Interviewer: The target is a DUF1902 domain-containing protein from Pelistega.

Target sequence: MFKYRVGLPFWRSLARMGITLSVMIEVLHDNEANVFVVTSPNLHGLIVEASDIKALLHEIHSSIDELLYEELSHQVNVNIKIAGVAYV

Starting nanobody, numbered sequentially along the chain: QVQLVESGGGLVQAGGSLRLSCAASGSISGVIRMGWYRQAPGKQRELVAAIYSNGKARYADSVKGRFTISRDNAKNTVYLQMNSLKPGDTAVYYCNLLQNLDGEYDKYWGQGTQVTVSS

A model of the two together, with the target as the first chain:
Amino acid sequence: MFKYRVGLPFWRSLARMGITLSVMIEVLHDNEANVFVVTSPNLHGLIVEASDIKALLHEIHSSIDELLYEELSHQVNVNIKIAGVAYV
Amino acid sequence: QVQLVESGGGLVQAGGSLRLSCAASGSISGVIRMGWYRQAPGKQRELVAAIYSNGKARYADSVKGRFTISRDNAKNTVYLQMNSLKPGDTAVYYCNLLQNLDGEYDKYWGQGTQVTVSS
């Protein structure tokens, strides 16, 4: 399955043609606050925080879908890739 | 490097209000979250409220409807308006800032400000 990264040239046109979009995420574990924080280097505005991994994954998918729908006005297929994991 | 200066703590009667302020200075680009945590004696530090760079706010269940977090971007300052205070809100309140500069995450804490709610 061909995947095209959000933010590269023509990504909106390729999404309209049904091509799966790739979103990179970074996962931060804030141990003192007992939460996970997720951001994205290529989908700006993605910020998700949860204290549980299962809830985090659900919220990541939901938030990405909302952001992309806001941008594209239609639903798209999305592949999520973890670009990094950090602790603070 | 980031410095956080808290103010506004004190002694207040139950049902009263306080407003906490936290001013950030120094190298303040890349901020993703500012917020307030609290720690009562013998308890773990807990999130009270946070405001994110995308404008969203998050609150602990125990303070929803009573506390409001807000941000003044021009002054790089966050505020916590605390209404309908209860003795259970007694704690040291810490300002916290989470920063991401090119994939390097740093977290900063203030020195804390005491809030005491008497019955």
């Amino acid at each position: 399955m061909f995947k095209y990264r959000v933010g590269l040239p023509f990504w909106r046109s390729l999404a309209r043609m049904g091509i799966t979009l790739s979103v990179m995420i970074e996962v931060l574990h804030d141990n003192e606050a007992n939460v996970f924080v997720v951001t994205s280097p290529n989908l700006h505005g993605l910020i998700v925080e949860a204290s549980d991994i299962k809830a985090l994954l659900h919220e990541i998918h939901s938030s990405i879908d909302e952001l992309l729908y806001e941008e594209l006005s239609h639903q798209v297929n999305v592949n999520i890739k973890i670009a990094g994991v950090a602790y603070v | 490097q980031v410095q956080l200066v808290e103010s506004g703590g004190g002694l207040v009667q139950a049902g009263g209000s306080l407003r906490l302020s936290c001013a950030a200075s120094g190298s303040i680009s890349g901020v993703i979250r500012m917020g307030w945590y609290r720690q009562a004696p013998g308890k773990q530090r807990e999130l009270v409220a946070a405001i994110y760079s995308n404008g969203k706010a998050r609150y602990a269940d125990s303070v929803k409807g009573r506390f409001t977090i807000s941000r003044d971007n021009a002054k790089n300052t966050v505020y916590l308006q605390m209404n309908s205070l209860k003795p259970g809100d007694t704690a040291v309140y810490y300002c916290n800032l989470l920063q991401n500069l090119d994939g390097e995450y740093d977290k900063y804490w203030g020195q804390g400000t005491q809030v005491t709610v008497s019955s």

Designer: All structures and binding effects here are computed predictions, not measurements.

Interviewer: With the starting nanobody as the template, what does I32→Y + Y105→N do?

Designer: It is predicted to diminish binding. The binder's I32, in CDR1, only grazes target T39 and I47, while Y105, in CDR3, hydrogen-bonds to target E26 and T39 and rests against L28 and A86. Asparagine offers less reach and nonpolar surface, but the mutant has no reliable pose, and either edit could be responsible.

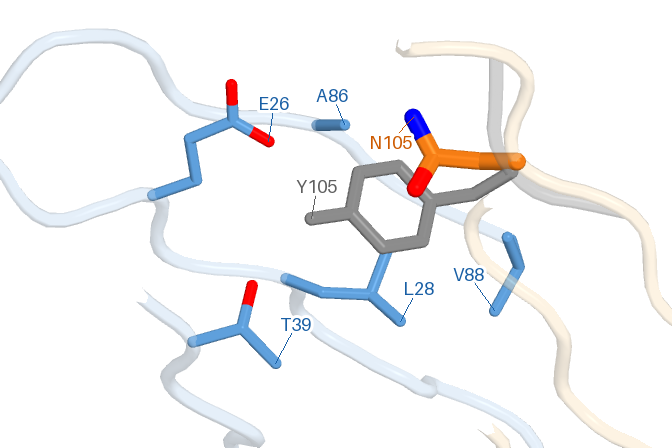
Y105→N overlaid on the template's pose near target E26, L28 and T39, with the old side chain gray, the new one orange and target residues blue. Throughout, dashed lines are the polar contacts of just the one model drawn; some don't hold up in repeat predictions, and the text doesn't count them.

Interviewer: What about Y52→F, in CDR2?

Designer: That is predicted to be neutral, so the template stays. Phenylalanine lies against target I47 and E49 just as tyrosine does, suggesting the hydroxyl is dispensable. Nearby, the binder's N54 loses contact with I47.

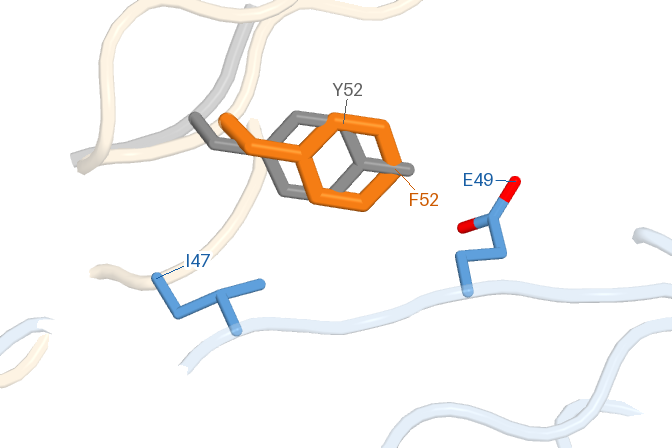
Y52→F beside target I47 and E49.

Interviewer: And Y52→D + L98→R?

Designer: The pair is predicted to be deleterious, and its placement is uncertain. It removes the ring at 52 and the CDR3 leucine that nestles against target L28 and V88. Burying charges against nonpolar side chains may be costly at either site.

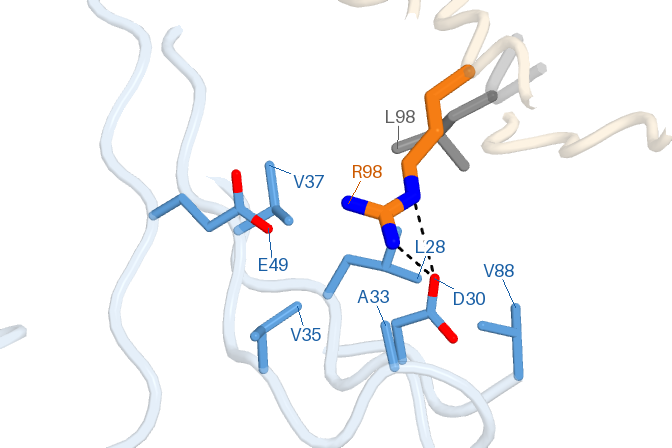
L98→R with target L28, D30 and V88.

Interviewer: How does I32→T + Y105→D fare?

Designer: Binding is predicted to diminish, with no dependable pose. Aspartate would put a negative charge near target E26, where tyrosine makes a hydrogen bond. Repulsion is plausible, though the more polar residue at binder position 32 may also matter.

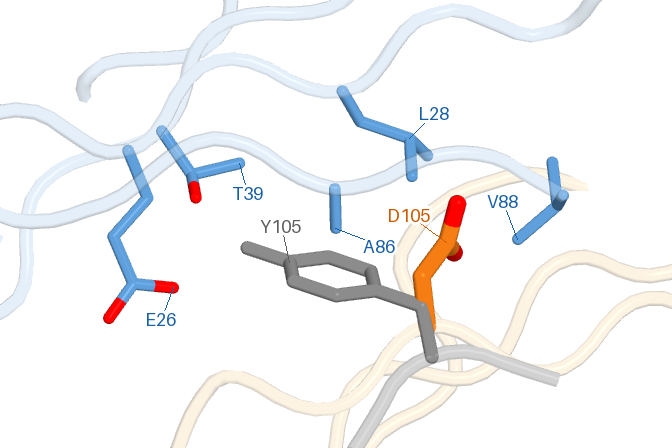
Y105→D overlaid on the template's pose near target E26, L28 and T39.

Interviewer: What happens with Y105→V alone?

Designer: Binding is predicted to stay about level, and the template is unchanged. Valine gives up tyrosine's hydrogen bonds and its contact with target A86, but sits against L28 and V88, while the binder's N100 picks up a hydrogen bond to T39. Nonpolar contact plus a neighbor's help apparently substitutes for the ring.

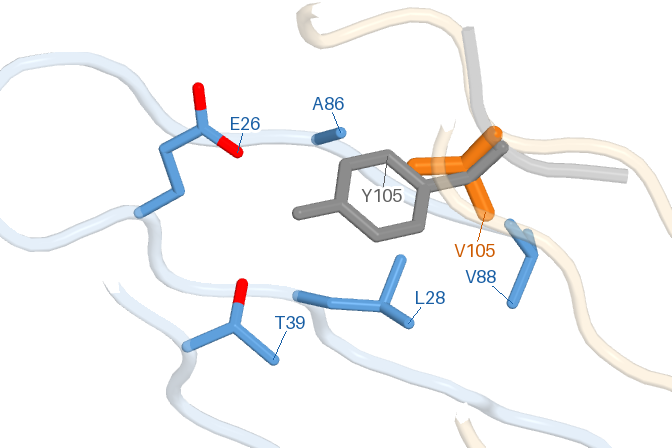
Y105→V near target L28, T39 and V88.

Interviewer: And S53→N + Y105→T?

Designer: This mutant is predicted to be deleterious and cannot be placed reliably. The binder's S53, in CDR2, only brushes target I47. Threonine is shaped like valine but more polar, so it may suit target L28 less well, although the larger residue at 53 could equally be the cause.

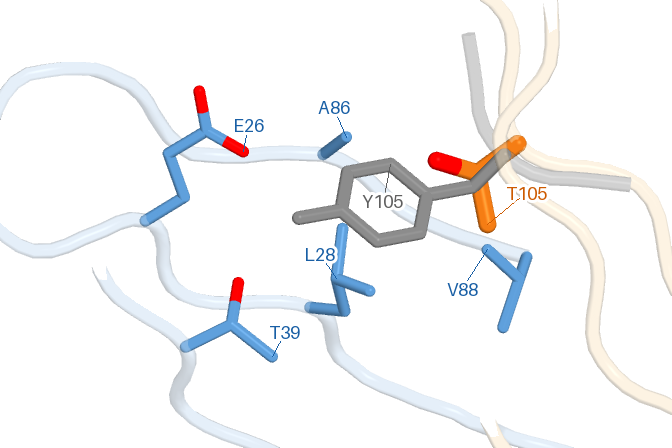
Y105→T near target E26, L28 and T39.

Interviewer: What comes of Y52→A + R58→D?

Designer: Together they are predicted to diminish binding. In CDR2, R58 lies along target E49 and forms a salt bridge with it. Aspartate reverses that charge, while alanine removes the ring covering I47 and E49. Either could weaken this patch, and no trustworthy pose emerges.

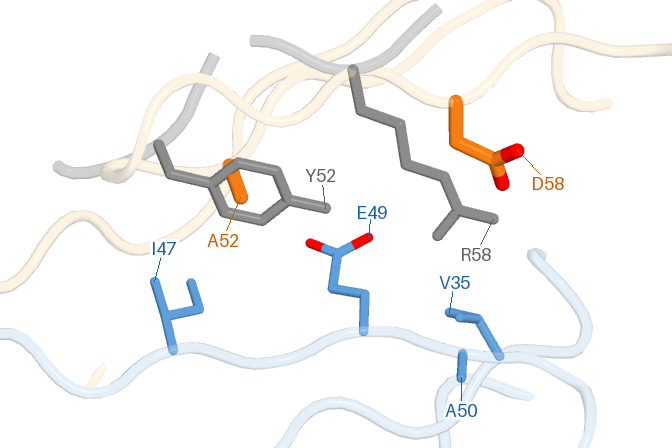
Y52→A + R58→D near target V35, I47 and E49.

Interviewer: How about I32→S + K107→H?

Designer: The predicted effect is deleterious. K107, in CDR3, makes salt bridges to target D30 and E32 and leans on V88. Histidine is shorter and mostly uncharged, so it would probably lose those bridges. With the pose unresolved, I cannot separate that from shrinking the binder's I32.

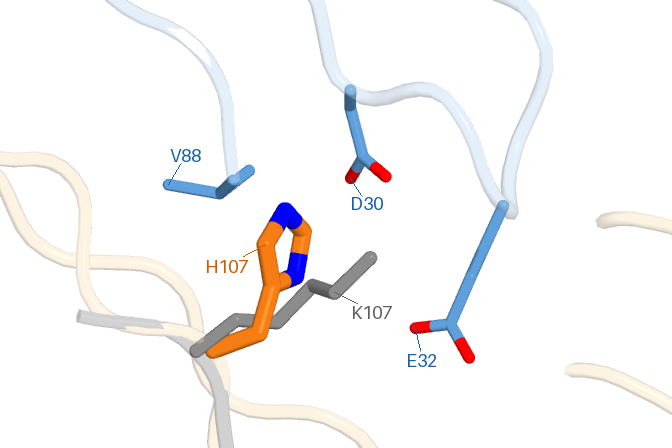
K107→H overlaid on the template's pose near target D30, E32 and V88.

Interviewer: And R58→H + K107→Y?

Designer: That combination is predicted to diminish binding, again without a credible pose. It takes away the positive charges facing target E49 on one side and D30 and E32 on the other. Largely uncharged rings may be poor substitutes opposite these acids.

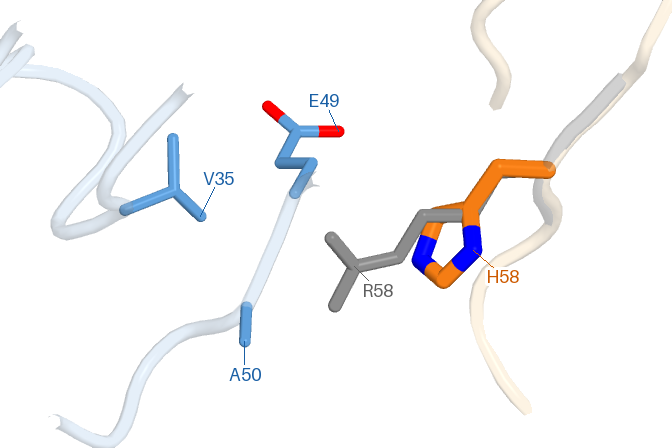
R58→H overlaid on the template's pose near target V35, E49 and A50.

Interviewer: What does R33→Y + Y52→W do?

Designer: It is predicted to be deleterious. The binder's R33, in CDR1, forms a salt bridge with target D30, which tyrosine cannot make, and tryptophan enlarges the ring beside I47 and E49. Crowding is possible, but the pose is too uncertain to tell.

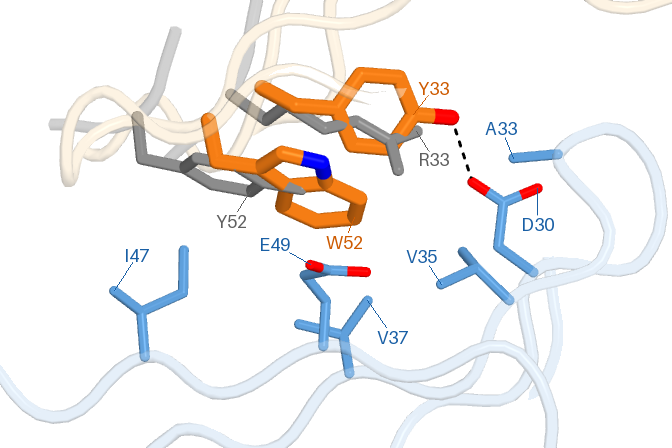
R33→Y + Y52→W near target D30, V37, I47 and E49.

Interviewer: And R33→N by itself?

Designer: This edit is predicted to boost binding, and the mutant becomes the template. The bridge to target D30 disappears, and asparagine makes no lasting target contact. Elsewhere, the binder's framework R45 gains a salt bridge to target E32, while K107 slips off V88. Perhaps the smaller side chain lets the nanobody settle differently. The original bridge appears dispensable.

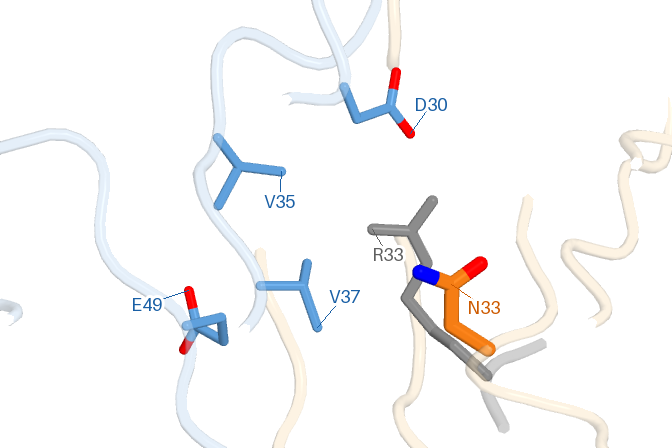
R33→N near target D30, V35 and V37.

Interviewer: On that template, what does L98→Q do?

Designer: Binding is predicted to diminish. Glutamine trades leucine's contacts with target L28 and V88 for a hydrogen bond to D30. The binder's N100 gains a hydrogen bond to target E26 as Y105 loses its own, and K107 returns to V88. These gains seemingly fail to repay the lost nonpolar contact.

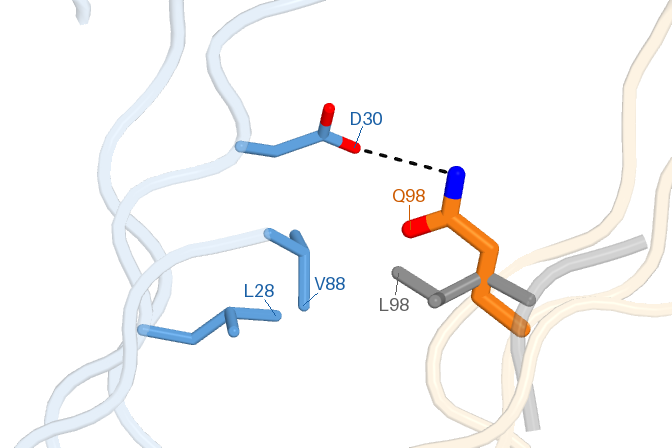
L98→Q beside target L28, D30 and V88.

Interviewer: What about L98→W?

Designer: It is predicted to be strongly deleterious, leaving no reliable pose. Tryptophan is hydrophobic but much bulkier than leucine, so I infer that the space by target L28 and V88 limits size as well as polarity.

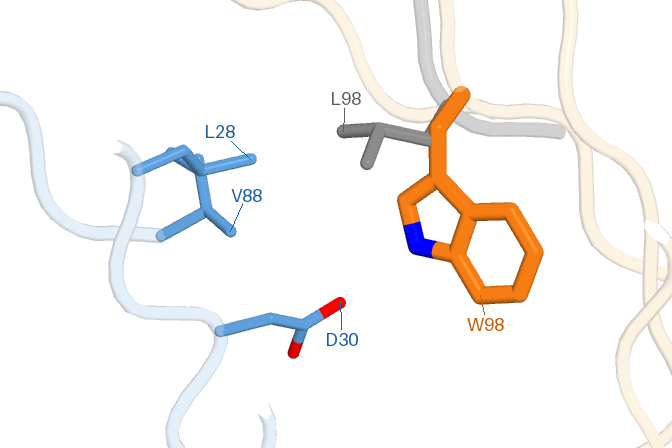
L98→W overlaid on the template's pose near target L28, D30 and V88.

Interviewer: And L98→W + K107→Q?

Designer: That too is predicted to diminish binding sharply, with the placement unresolved. Glutamine removes the charge that pairs with target D30 and E32. Since the tryptophan alone already brings a large predicted loss, this says little about position 107.

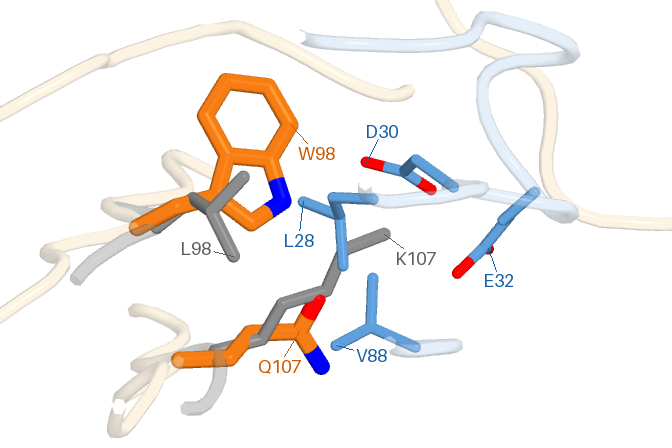
L98→W + K107→Q overlaid on the template's pose near target L28, D30, E32 and V88.

Interviewer: How does Y52→F + E104→R turn out?

Designer: The pair is predicted to be beneficial, and both edits enter the template. The ring at 52 keeps target I47 and E49 and swaps V37 for V35. Position 104, in CDR3, makes no persistent target contact before or after. The binder's L98 loses target L28, and W109 loses E32, so the contacts do not explain the gain. Added positive charge may suit this acidic surface, but Y52→F was neutral only on an earlier template, so neither edit can take the credit.

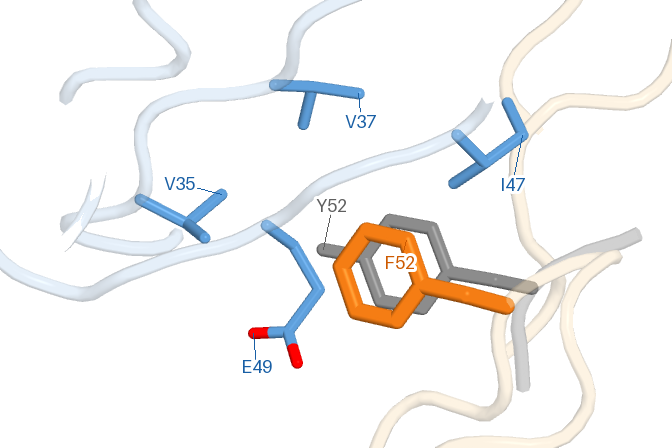
Y52→F among target V35, V37, I47 and E49.

Interviewer: What about N54→L + R58→K?

Designer: A large loss of binding is predicted. In the template, N54 in CDR2 rests on target I47 and hydrogen-bonds to its backbone, which a leucine side chain cannot do; leucine touches G45 instead. R58 lies against V35, E49 and S51 and bridges to E49, whereas lysine only hydrogen-bonds to the backbone of N34. Keeping the charge does not preserve those contacts, though either edit could drive the loss.

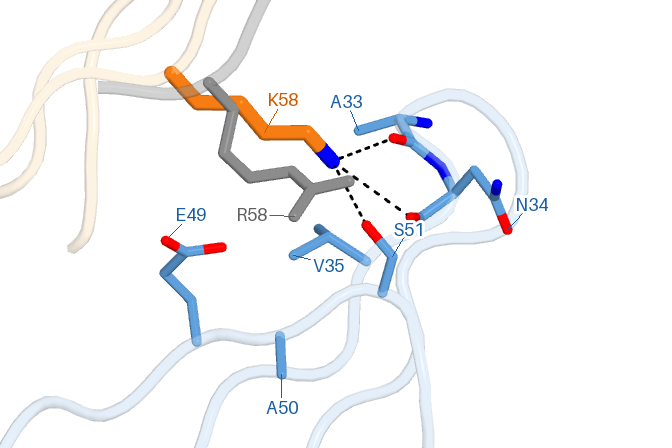
R58→K near target N34, V35, E49 and S51.

Interviewer: And K56→N + D106→T?

Designer: These are predicted to boost binding, and both are kept. K56, in CDR2, hardly reaches target E49, while the shorter asparagine sits against it and makes a hydrogen bond. Neither residue at 106, in CDR3, holds a steady target contact, although the edit removes a negative charge. Either change may contribute.

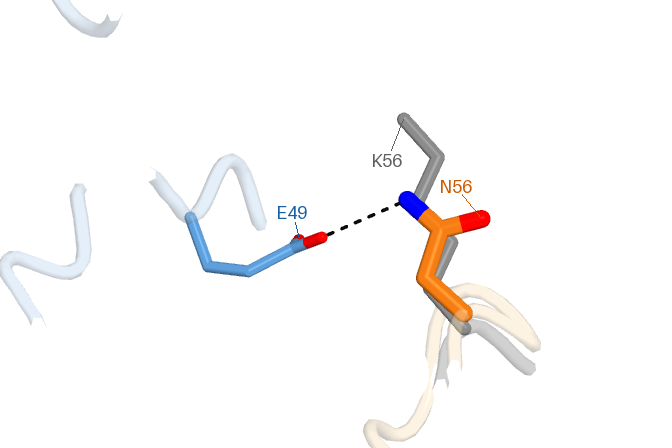
K56→N beside target E49.

Interviewer: Which design is best overall?

Designer: This last template, carrying R33→N + Y52→F + K56→N + E104→R + D106→T. It is predicted to bind far better than the start, with a confidently modelled interface.

Final sequence: QVQLVESGGGLVQAGGSLRLSCAASGSISGVINMGWYRQAPGKQRELVAAIFSNGNARYADSVKGRFTISRDNAKNTVYLQMNSLKPGDTAVYYCNLLQNLDGRYTKYWGQGTQVTVSS

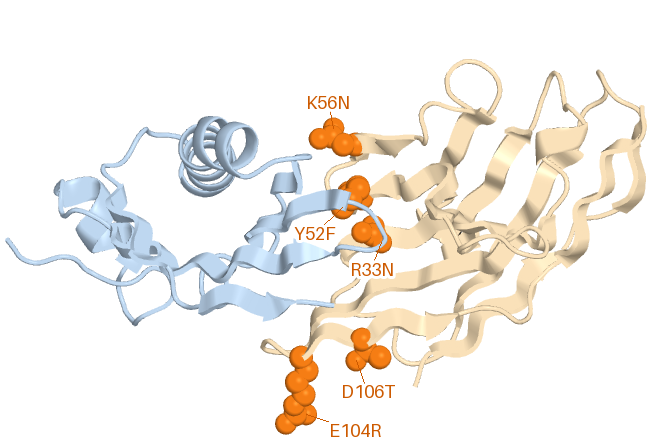
The final complex, with the target pale blue, the binder pale orange and side chains that differ from the start as orange spheres.

Interviewer: What does this target want from a binder?

Designer: Around target V35, I47 and E49, the predictions favor a phenylalanine or tyrosine ring at binder position 52, with asparagines at 54 and 56 supplying hydrogen bonds to the I47 backbone and E49. Binder I32 adds contact with I47, and R58 ends up against V35.

Across the strand bearing target E26 and L28, they favor Y105, which combines hydrogen bonds with nonpolar contact, though valine is tolerated on the starting design. The acids D30 and E32 are met by binder K107, with framework R45 also pairing with E32. Framework Y37 and L47 rest against the target's E32 and A33 loop.

The predictions also prefer asparagine to arginine at binder position 33, and leucine at 98, even though neither is among the final design's main contacts. The clearest things to avoid are polar glutamine and bulky tryptophan at 98. Small polar residues at 105, loss of the ring at 52, and replacements of N54, R58 or K107 also look unfavorable, but that evidence comes only from paired edits.